User: What is the target, and where does the binder sit on it?

Expert: It is a YdhG-like domain-containing protein from Flavobacterium sp. Sd200, possibly just one domain of it. The site is a tyrosine-rich patch of strands and loops, bordered by helices and lysines. Every structure and outcome here is a computed prediction, and real binding may differ.

User: The target sequence is: MKTANQYIASFPENVQQMLQQLREAILQTAPNATEGISYAMPAYKLNGKPLVYFAGYKSHIGFYATPTGHEAFAPELAQYKQGKGSVQFPVNEPLPLDLIKRIVLFRVKENEANTSKSKKAKEEHIFDELSAPAQRALAEHNIVGVTQLSTFTEKEILSMHGIGKSSIPKIMALLNSHGLKFKG

The starting nanobody, numbered sequentially along its chain, is: QVQLQESGGGLVQAGGSLRLSCAASGSNFDLLFSGWYRQAPGKEREFVATIAFDRDTKYADSVKGRFTISRDNAKNTVYLQMNSLKPEDTAVYYCAVEAIDGGRFTGSRDYWGQGTQVTVSS

Predicted starting complex, target first:
């Protein structure tokens, strides 16, 4: 399946209707998200990062909005089977579309806040003395400030793709200039 | 950051079996989705199998009944048991996961392995 339309068309008609309702709820709430197929299911990305997913199964529809999205709505999701970042909606019951929209909106706000923090950190030139690969590595890990950086050990930072041994003295100097150091 | 290492590929006769492994390593993360994709020479990468957490599995029609995806959460390792292999299964097999950091990063990220070659001789 290459598209959400092809994916949905592969199901019985009653499940297709439910999947279309879910898809429409996502697109209405996150109009700037890109729709595609990942892990053999409809997948939505915003600002280059995963947002939500859904899938059809024999007796349920799976909805995947990350652990934080599901935790924020835990009381309202308690009636459903859940995993860490997943919930199952039975195909024999109406979808809780208003709840789904609120969960998607929460995920959109999380995604936008993380993007703004990364953009703000870049605009403030916090990591300018680091090499371009090191700056990209920190950005890919959503490290946007020196306090957050100090929660990592030297070994953990060195293990990031794009950070070499020559970056460590520069990162250490940046931490020290703010009264911080590597964890541990 | 999560790094993926595939293993278990190699040369096998048609009708044989292989078990691919994808070990995820890194500090303090949880795997959410895991999957296997493959790319034969001159073709686009195609879906093979996925497992949503350790519960729901899906397979490409071309491998259904022959391949089994599974996951060992204690080892953070995803497996693909490939039985009744055919020459058409010859490809580089890639592991892909979505993972979330246990408290220091925000959000989830997609990770891909570098691939392992599977060659099925007729």
């Amino acid at each position: 399946m290459k598209t959400a339309n092809q994916y949905i068309a592969s199901f019985p008609e009653n499940v297709q209707q439910m999947l279309q309702q879910l898809r429409e709820a996502i697109l209405q709430t996150a109009p700037n998200a890109t729709e595609g197929i990942s892990y053999a299911m409809p997948a939505y990305k915003l600002n280059g990062k995963p947002l939500v997913y859904f899938a059809g199964y024999k007796s349920h529809i799976g909805f995947y909005a990350t652990p934080t999205g599901h935790e924020a709505f835990a009381p309202e999701l308690a009636q459903y089977k859940q995993g860490k970042g997943s919930v199952q909606f039975p195909v024999n019951e109406p979808l809780p579309l208003d709840l789904i929209k609120r969960i998607v909106l929460f995920r959109v706000k999380e995604n936008e806040a993380n993007t703004s923090k990364s953009k703000k950190a870049k605009e403030e030139h916090i990591f300018d003395e680091l090499s371009a690969p090191a700056q990209r590595a920190l950005a890919e890990h959503n490290i946007v400030g020196v306090t957050q950086l100090s929660t990592f050990t030297e070994k953990e930072i060195l293990s990031m793709h794009g950070i070499g041994k020559s970056s460590i003295p520069k990162i250490m100097a940046l931490l020290n200039s703010h009264g911080l150091k590597f964890k541990g | 950051q999560v790094q993926l290492q595939e293993s278990g590929g190699g040369l096998v006769q048609a009708g044989g079996s292989l078990r691919l492994s994808c070990a995820a390593s890194g500090s303090n993360f949880d795997l959410l989705f895991s999957g296997w994709y493959r790319q034969a020479p001159g073709k686009e990468r195609e879906f093979v199998a996925t497992i949503a957490f350790d519960r729901d599995t899906k397979y490409a029609d071309s491998v259904k009944g022959r391949f089994t995806i599974s996951r060992d959460n204690a080892k953070n390792t995803v497996y693909l048991q490939m039985n009744s292999l055919k020459p058409e299964d010859t490809a580089v097999y890639y592991c892909a996961v979505e993972a979330i950091d246990g408290g220091r990063f925000t959000g989830s990220r997609d990770y891909w392995g570098q691939g392992t070659q599977v060659t099925v001789s007729s």

In the binder's CDR2, Ala52 just grazes target Tyr64. Does the Ala52 to Ile variant show enhanced predicted affinity?

Expert: Yes, enhanced, and it becomes the working design. Ile52 rests against target Met41 and Tyr64, probably filling space that alanine leaves empty.

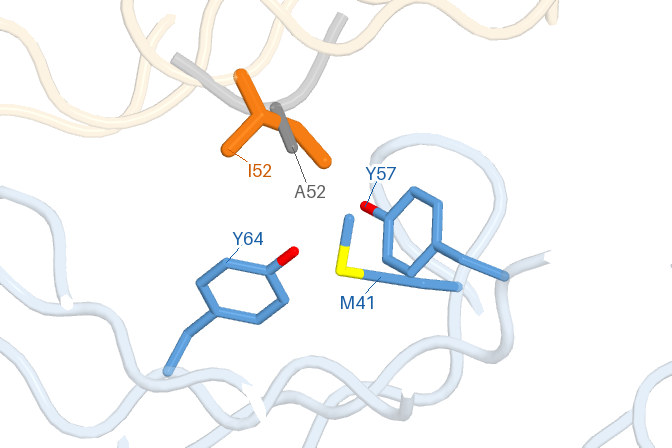
Ala52 to Ile near target Met41, Tyr57 and Tyr64, with the old side chain gray, the new one orange and target residues blue. These views use one predicted model apiece and draw its polar contacts as dashes; the discussion ignores those that don't recur across predictions.

User: Binder Asp56, also in CDR2, leans on target Tyr57. Does Asp56 to Asn weaken binding?

Expert: No, it strengthens predicted binding and is kept. Asn56 touches the same tyrosine, so the contacts don't explain the gain.

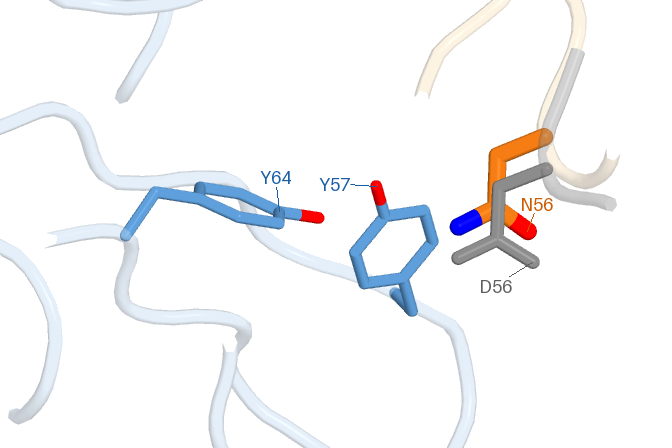
Asp56 to Asn beside target Tyr57 and Tyr64.

User: CDR2's Phe53 lies against target Tyr64 and Lys84 through Ser86. CDR3's Glu98 touches target Tyr39 and Pro50 and hydrogen-bonds to Tyr53 and, through its backbone, Tyr39. Do Phe53 to Trp and Glu98 to Ile together reduce affinity?

Expert: Yes, predicted affinity falls sharply, so both are dropped. Trp53 only brushes target Ser86, and Ile98 touches Tyr39 without the hydrogen bonds. Either the added bulk or the lost bonds could be responsible.

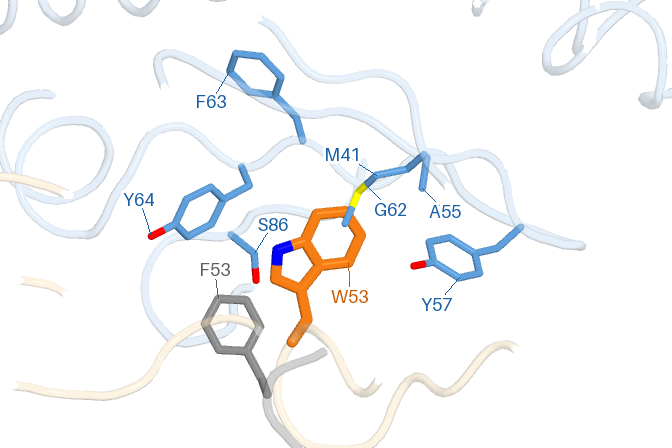
Phe53 to Trp near target Tyr57, Tyr64 and Ser86.

User: CDR3's Arg109 hydrogen-bonds to target Glu140 and His141 but sits near the like-charged Lys49. Does Arg109 to Glu enhance affinity when combined with Phe53 to Asp and Asn56 to Asp, at the CDR2 contacts just described?

Expert: No, predicted affinity is diminished, and the working design stands. Glu109 forms a salt bridge with target Lys49, but the binder shifts and neither aspartate finds a steady partner. This variant cannot separate the swaps' effects.

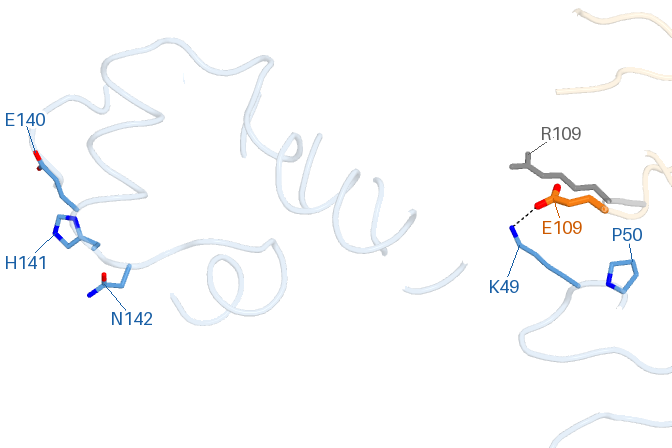
Arg109 to Glu near target Lys49, Glu140 and His141.

User: CDR1's Phe33 nestles among target Tyr39, Met41, Tyr53 and Tyr64. In CDR3, Arg104 touches target Thr151 and Phe152 and pairs with Glu156, while Asp110 bonds to Tyr39 and Lys45. Do Phe33 to Asp, Arg104 to Lys and Asp110 to Pro weaken binding?

Expert: Yes, predicted binding is far weaker, with no reliable placement of the binder. None is kept. Burying a charge among tyrosines could be costly, as could losing Asp110's bonds.

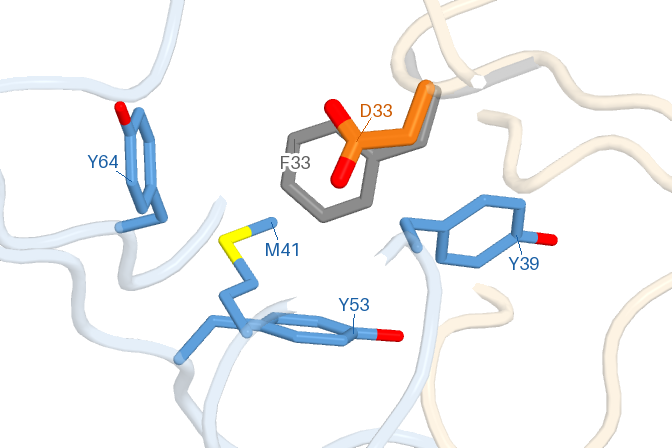
Phe33 to Asp, overlaid on the earlier design's pose, with target Tyr39, Met41, Tyr53 and Tyr64.

User: CDR3's Phe105 contacts target His141, Ile143 and Phe152. Does Phe105 to Ile, with Phe33 to Tyr in the tyrosine cluster, reduce affinity?

Expert: Yes, the predicted loss is large, the docking is uncertain, and both are discarded. The cluster may have no room for an extra hydroxyl, though Ile105 could also be at fault.

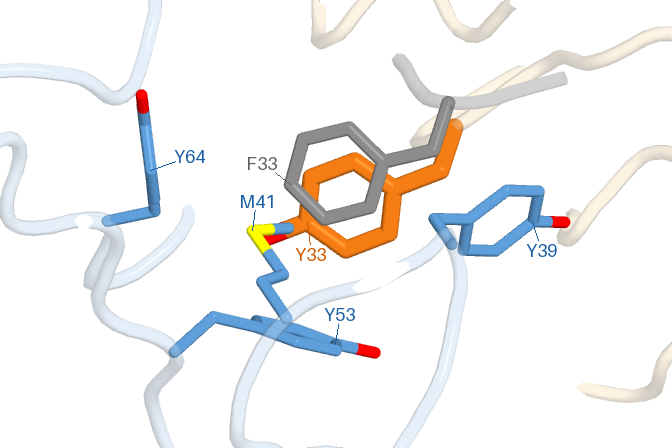
Phe33 to Tyr among target Tyr39, Met41, Tyr53 and Tyr64.

User: CDR3's Thr106 hydrogen-bonds to target Asn114. Does a variant with Thr106 to Tyr, Phe105 to Tyr and Phe33 to Gln show enhanced affinity?

Expert: No, predicted affinity is greatly diminished, again without a trustworthy binding position, so nothing carries forward. A polar amide may suit the cluster poorly, but the CDR3 swaps cloud that reading.

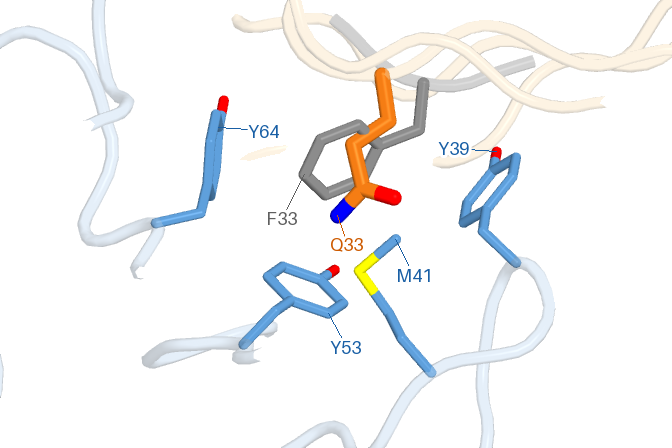
Phe33 to Gln among target Tyr39, Met41, Tyr53 and Tyr64.

User: Does Phe33 to Gly weaken binding when paired with Asn56 to Ser, next to target Tyr57?

Expert: Yes, drastically in the prediction, which settles on no clear arrangement. The working design stays. Glycine probably leaves a cavity in the cluster, although Ser56 may contribute.

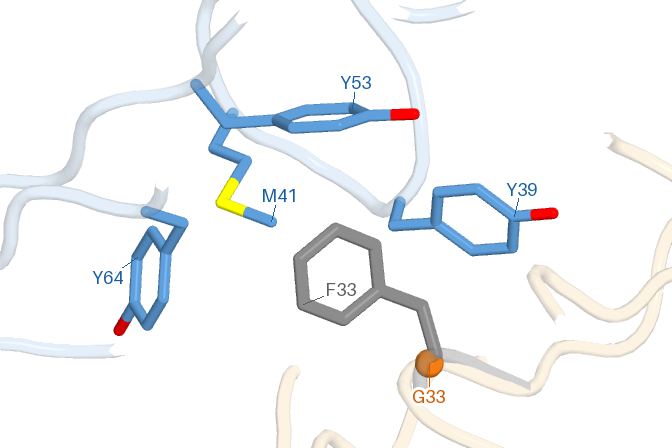
Phe33 to Gly, overlaid on the earlier design's pose, with target Tyr39, Met41, Tyr53 and Tyr64.

User: Does Arg109 to Glu alone, between target Lys49 and His141, reduce affinity?

Expert: Yes, it reduces predicted affinity and is set aside. The salt bridge to target Lys49 forms, but the bonds to Glu140 and His141 vanish, the binder shifts, and its Arg104 leaves target Thr151 and Phe152. Those losses apparently outweigh the new charge pair, and could also explain the earlier variant containing this swap.

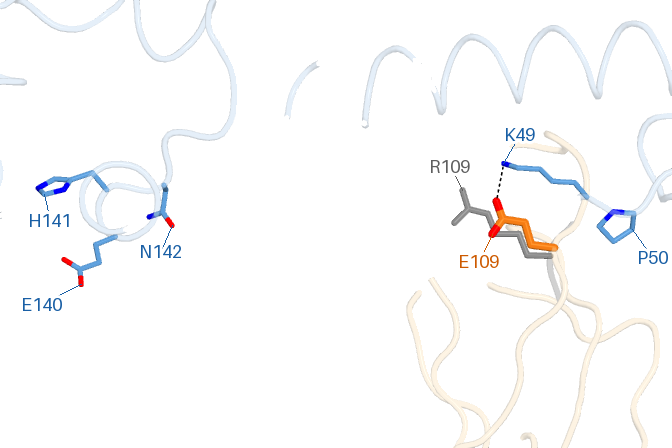
Arg109 to Glu with target Lys49, Glu140 and His141.

User: Does Phe105 to Tyr alone, at the contact with target His141, Ile143 and Phe152, enhance affinity?

Expert: No, predicted affinity is comparable, so Phe105 stays. Tyr105 moves to target Asn114, and binder Arg104 loses its hold around Phe152 and Glu156. This stretch of CDR3 seems able to trade partners.

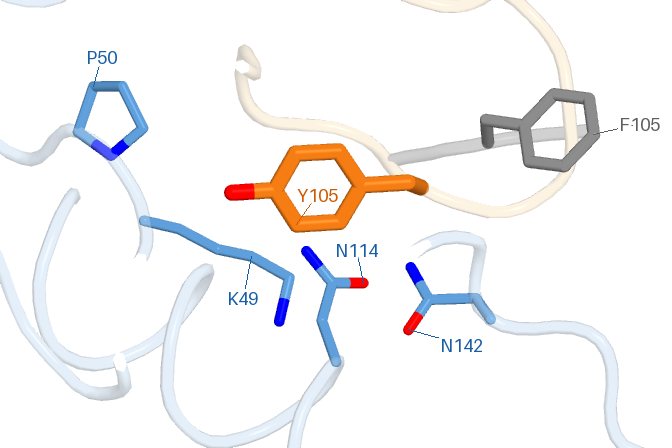
Phe105 to Tyr, with the old binder overlaid on the new pose, near target Lys49, Asn114 and Asn142.

User: CDR1's Leu32 touches target Pro67. Does Leu32 to Glu weaken binding alongside Phe33 to Ile in the cluster and Asp110 to Glu by target Tyr39 and Lys45?

Expert: Yes, predicted binding weakens, and none is adopted. Glu32 still touches target Pro67, Ile33 keeps the cluster except Tyr64, and Glu110 retains the salt bridge. However, binder residues 97, 98 and 110 lose their hydrogen bonds to target Tyr39, a plausible cause.

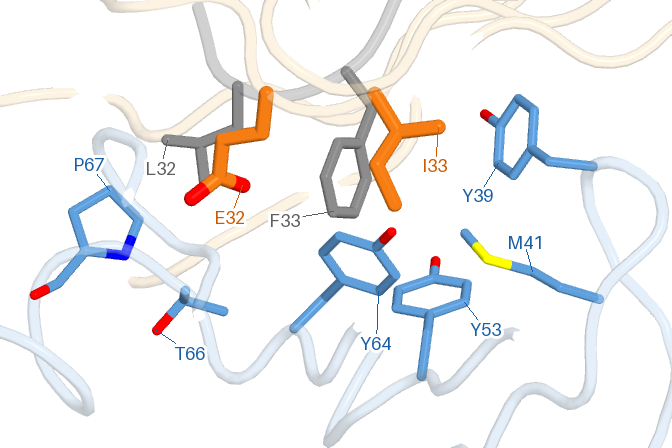
Phe33 to Ile and Leu32 to Glu near target Tyr39, Met41, Tyr53 and Pro67.

User: CDR3's Gly107 has no lasting contact. Does Gly107 to Asn reduce affinity together with Phe33 to Ile in the cluster and Phe53 to Asp by target Ser86?

Expert: No, it raises predicted affinity, and all three enter the working design. Ile33 sits against target Tyr39 and Tyr53, and Asp53 hydrogen-bonds to Ser86. Asn107 reaches target Lys49 and Asn114 and bonds to Asn111's backbone. Polar groups on polar edges may help, but no single swap can take the credit.

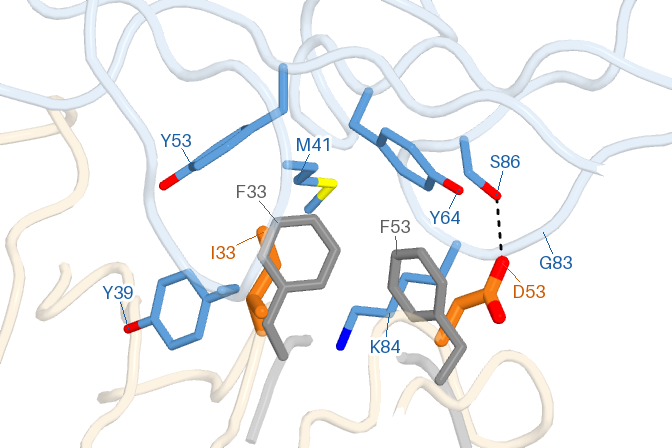
Phe33 to Ile and Phe53 to Asp near target Tyr39, Tyr53, Lys84 and Ser86.

User: Binder Asn56 now only skims target Gln88. Does Asn56 to Asp enhance affinity?

Expert: No, the prediction is comparable, and Asn56 stays. Asp56 touches target Tyr57 and hydrogen-bonds to His60, Tyr64 and Gln88, but the cost of shedding water from its charge may cancel the benefit. Asparagine's earlier advantage seems to depend on context.

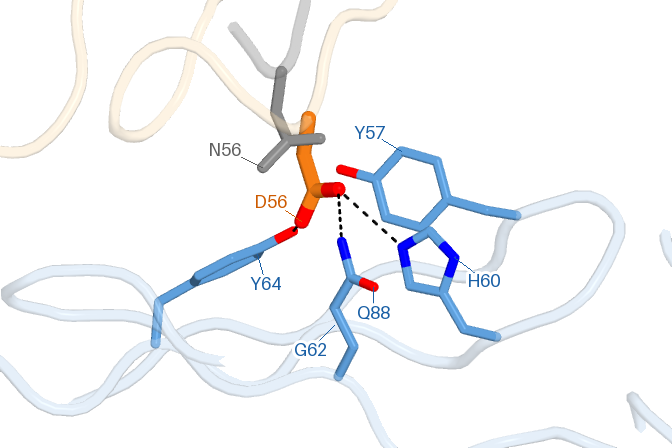
Asn56 to Asp near target Tyr57, His60, Tyr64 and Gln88.

User: CDR2's Lys58 hydrogen-bonds to target Tyr7. Does Lys58 to Ile, together with Asn56 to Asp, weaken binding?

Expert: No, the pair strengthens predicted binding and joins the working design. Asp56 makes the same bonds, while Ile58 settles against target Met41 and Tyr57. Since Asp56 alone makes little difference, the gain probably comes from Ile58 covering that nonpolar surface.

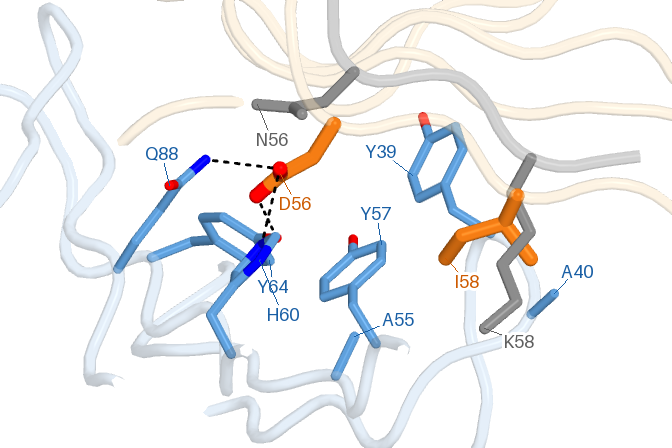
Asn56 to Asp and Lys58 to Ile near target Tyr57, His60, Tyr64 and Gln88.

User: CDR2's Thr50 touches target Tyr39 and hydrogen-bonds to its backbone. Does Thr50 to Trp reduce affinity?

Expert: Yes, predicted affinity drops steeply, so Thr50 remains. The binder docks differently, with Trp50 against target Tyr64 and Gly85. The large ring probably cannot fit beside Tyr39.

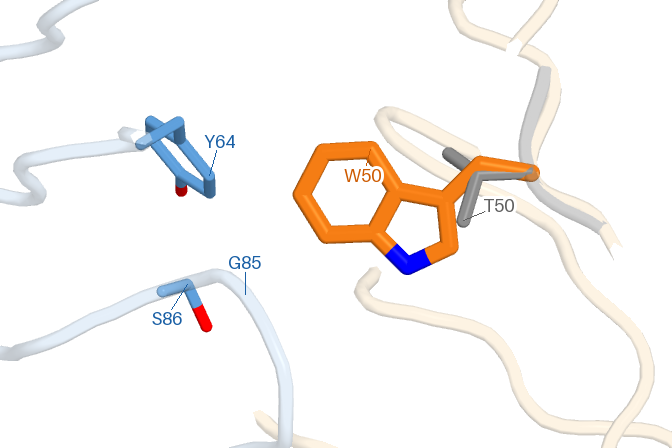
Thr50 to Trp, with the old binder overlaid on the new pose, near target Tyr64, Gly85 and Ser86.

User: Binder Ile52 contacts target Met41 and Tyr64. Binder Thr106 grazes target Asn114, while Asn107 bonds to it and touches Lys49. Do Ile52 to Leu, Thr106 to Gly and Asn107 to Asp enhance affinity?

Expert: No, predicted affinity is comparable, and the working design is unchanged. Leu52 keeps the same partners, Gly106's backbone bonds to target Arg107, and Asp107 pairs with target Lys49. Binder Asp56 loses target Tyr64, so gains and losses may balance.

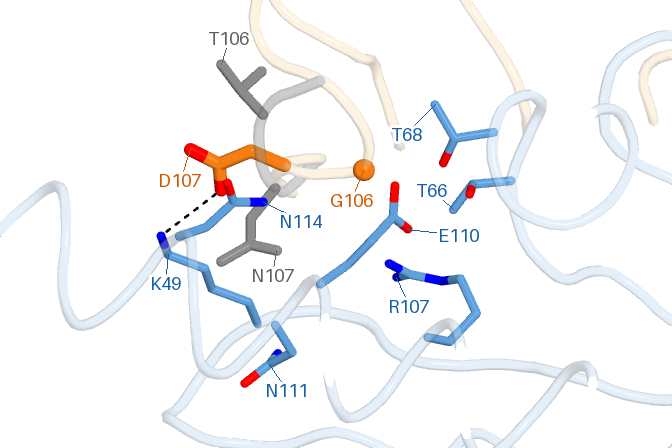
Asn107 to Asp and Thr106 to Gly near target Lys49, Arg107 and Asn114.

User: Does Asn107 to Gln alone, beside target Lys49 and Asn114, weaken binding?

Expert: No, predicted binding looks unaffected, and Asn107 stays. Gln107 touches both residues without the hydrogen bond, suggesting that bond is dispensable.

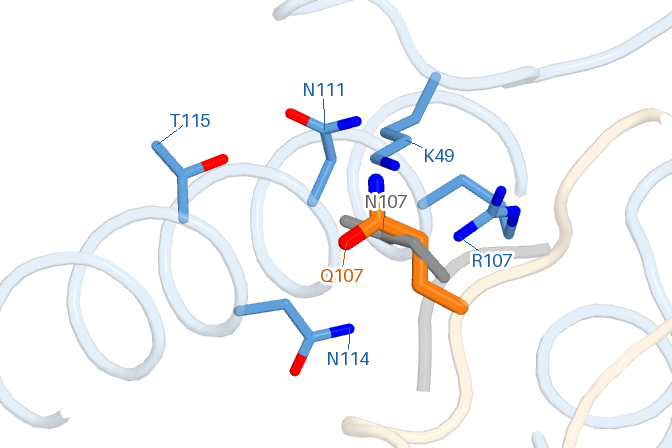
Asn107 to Gln near target Lys49, Asn111 and Asn114.

User: Does Ile52 to Asn, against target Met41 and Tyr64, reduce affinity?

Expert: No, it leaves predicted affinity about level, and Ile52 stays. Asn52 gives up target Met41 but touches Tyr64 and hydrogen-bonds to it and Tyr57. Reaching Tyr64 may matter more here than being nonpolar.

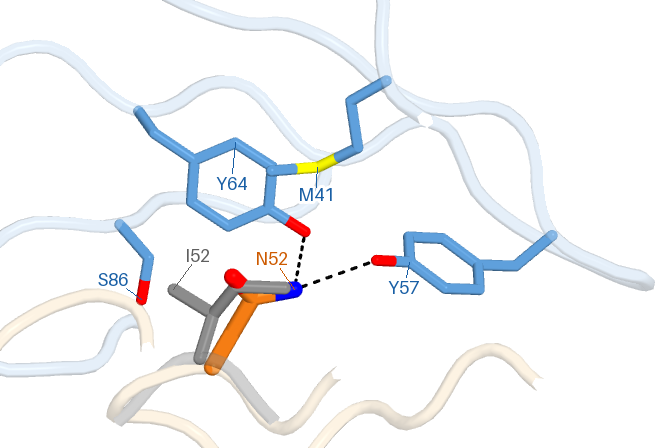
Ile52 to Asn near target Met41, Tyr57 and Tyr64.

User: Which design comes out best?

Expert: The one carrying Phe33 to Ile, Ala52 to Ile, Phe53 to Asp, Lys58 to Ile and Gly107 to Asn, with Asp56 restored. It is predicted to bind far better than the start, through a confidently modelled interface.

Its sequence is: QVQLQESGGGLVQAGGSLRLSCAASGSNFDLLISGWYRQAPGKEREFVATIIDDRDTIYADSVKGRFTISRDNAKNTVYLQMNSLKPEDTAVYYCAVEAIDGGRFTNSRDYWGQGTQVTVSS

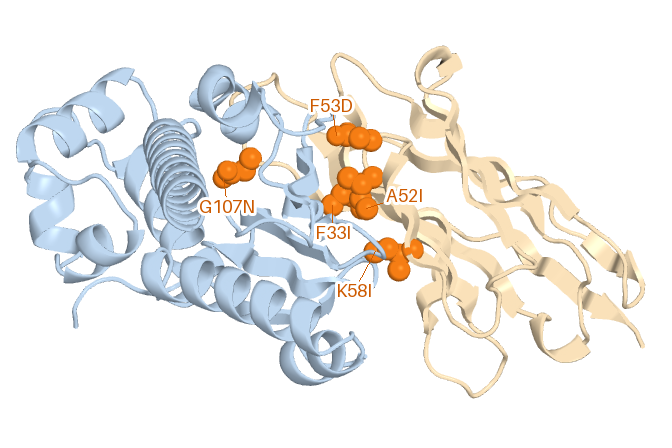
The final complex, with the target pale blue, the binder pale orange and side chains that differ from the start as orange spheres.

User: What does this target want from a binder?

Expert: The predictions favor a close fit around target Tyr39, with small Thr50 and hydrogen bonds from binder residues 37, 97, 98 and 110. They favor nonpolar Ile or Phe at binder position 33, Ile at 58 over target Met41 and Tyr57, and something longer than alanine at 52.

The edges appear to suit polar side chains: binder Asp53 by target Ser86, Asp or Asn at 56, and Asn, Gln or Asp at 107 by target Lys49 and Asn114.

The predictions argue against Trp at binder position 50 and Glu at 109, despite its salt bridge. Polar residues or glycine at 33, Trp at 53 and Ile at 98 also look risky, though each appears only alongside other swaps.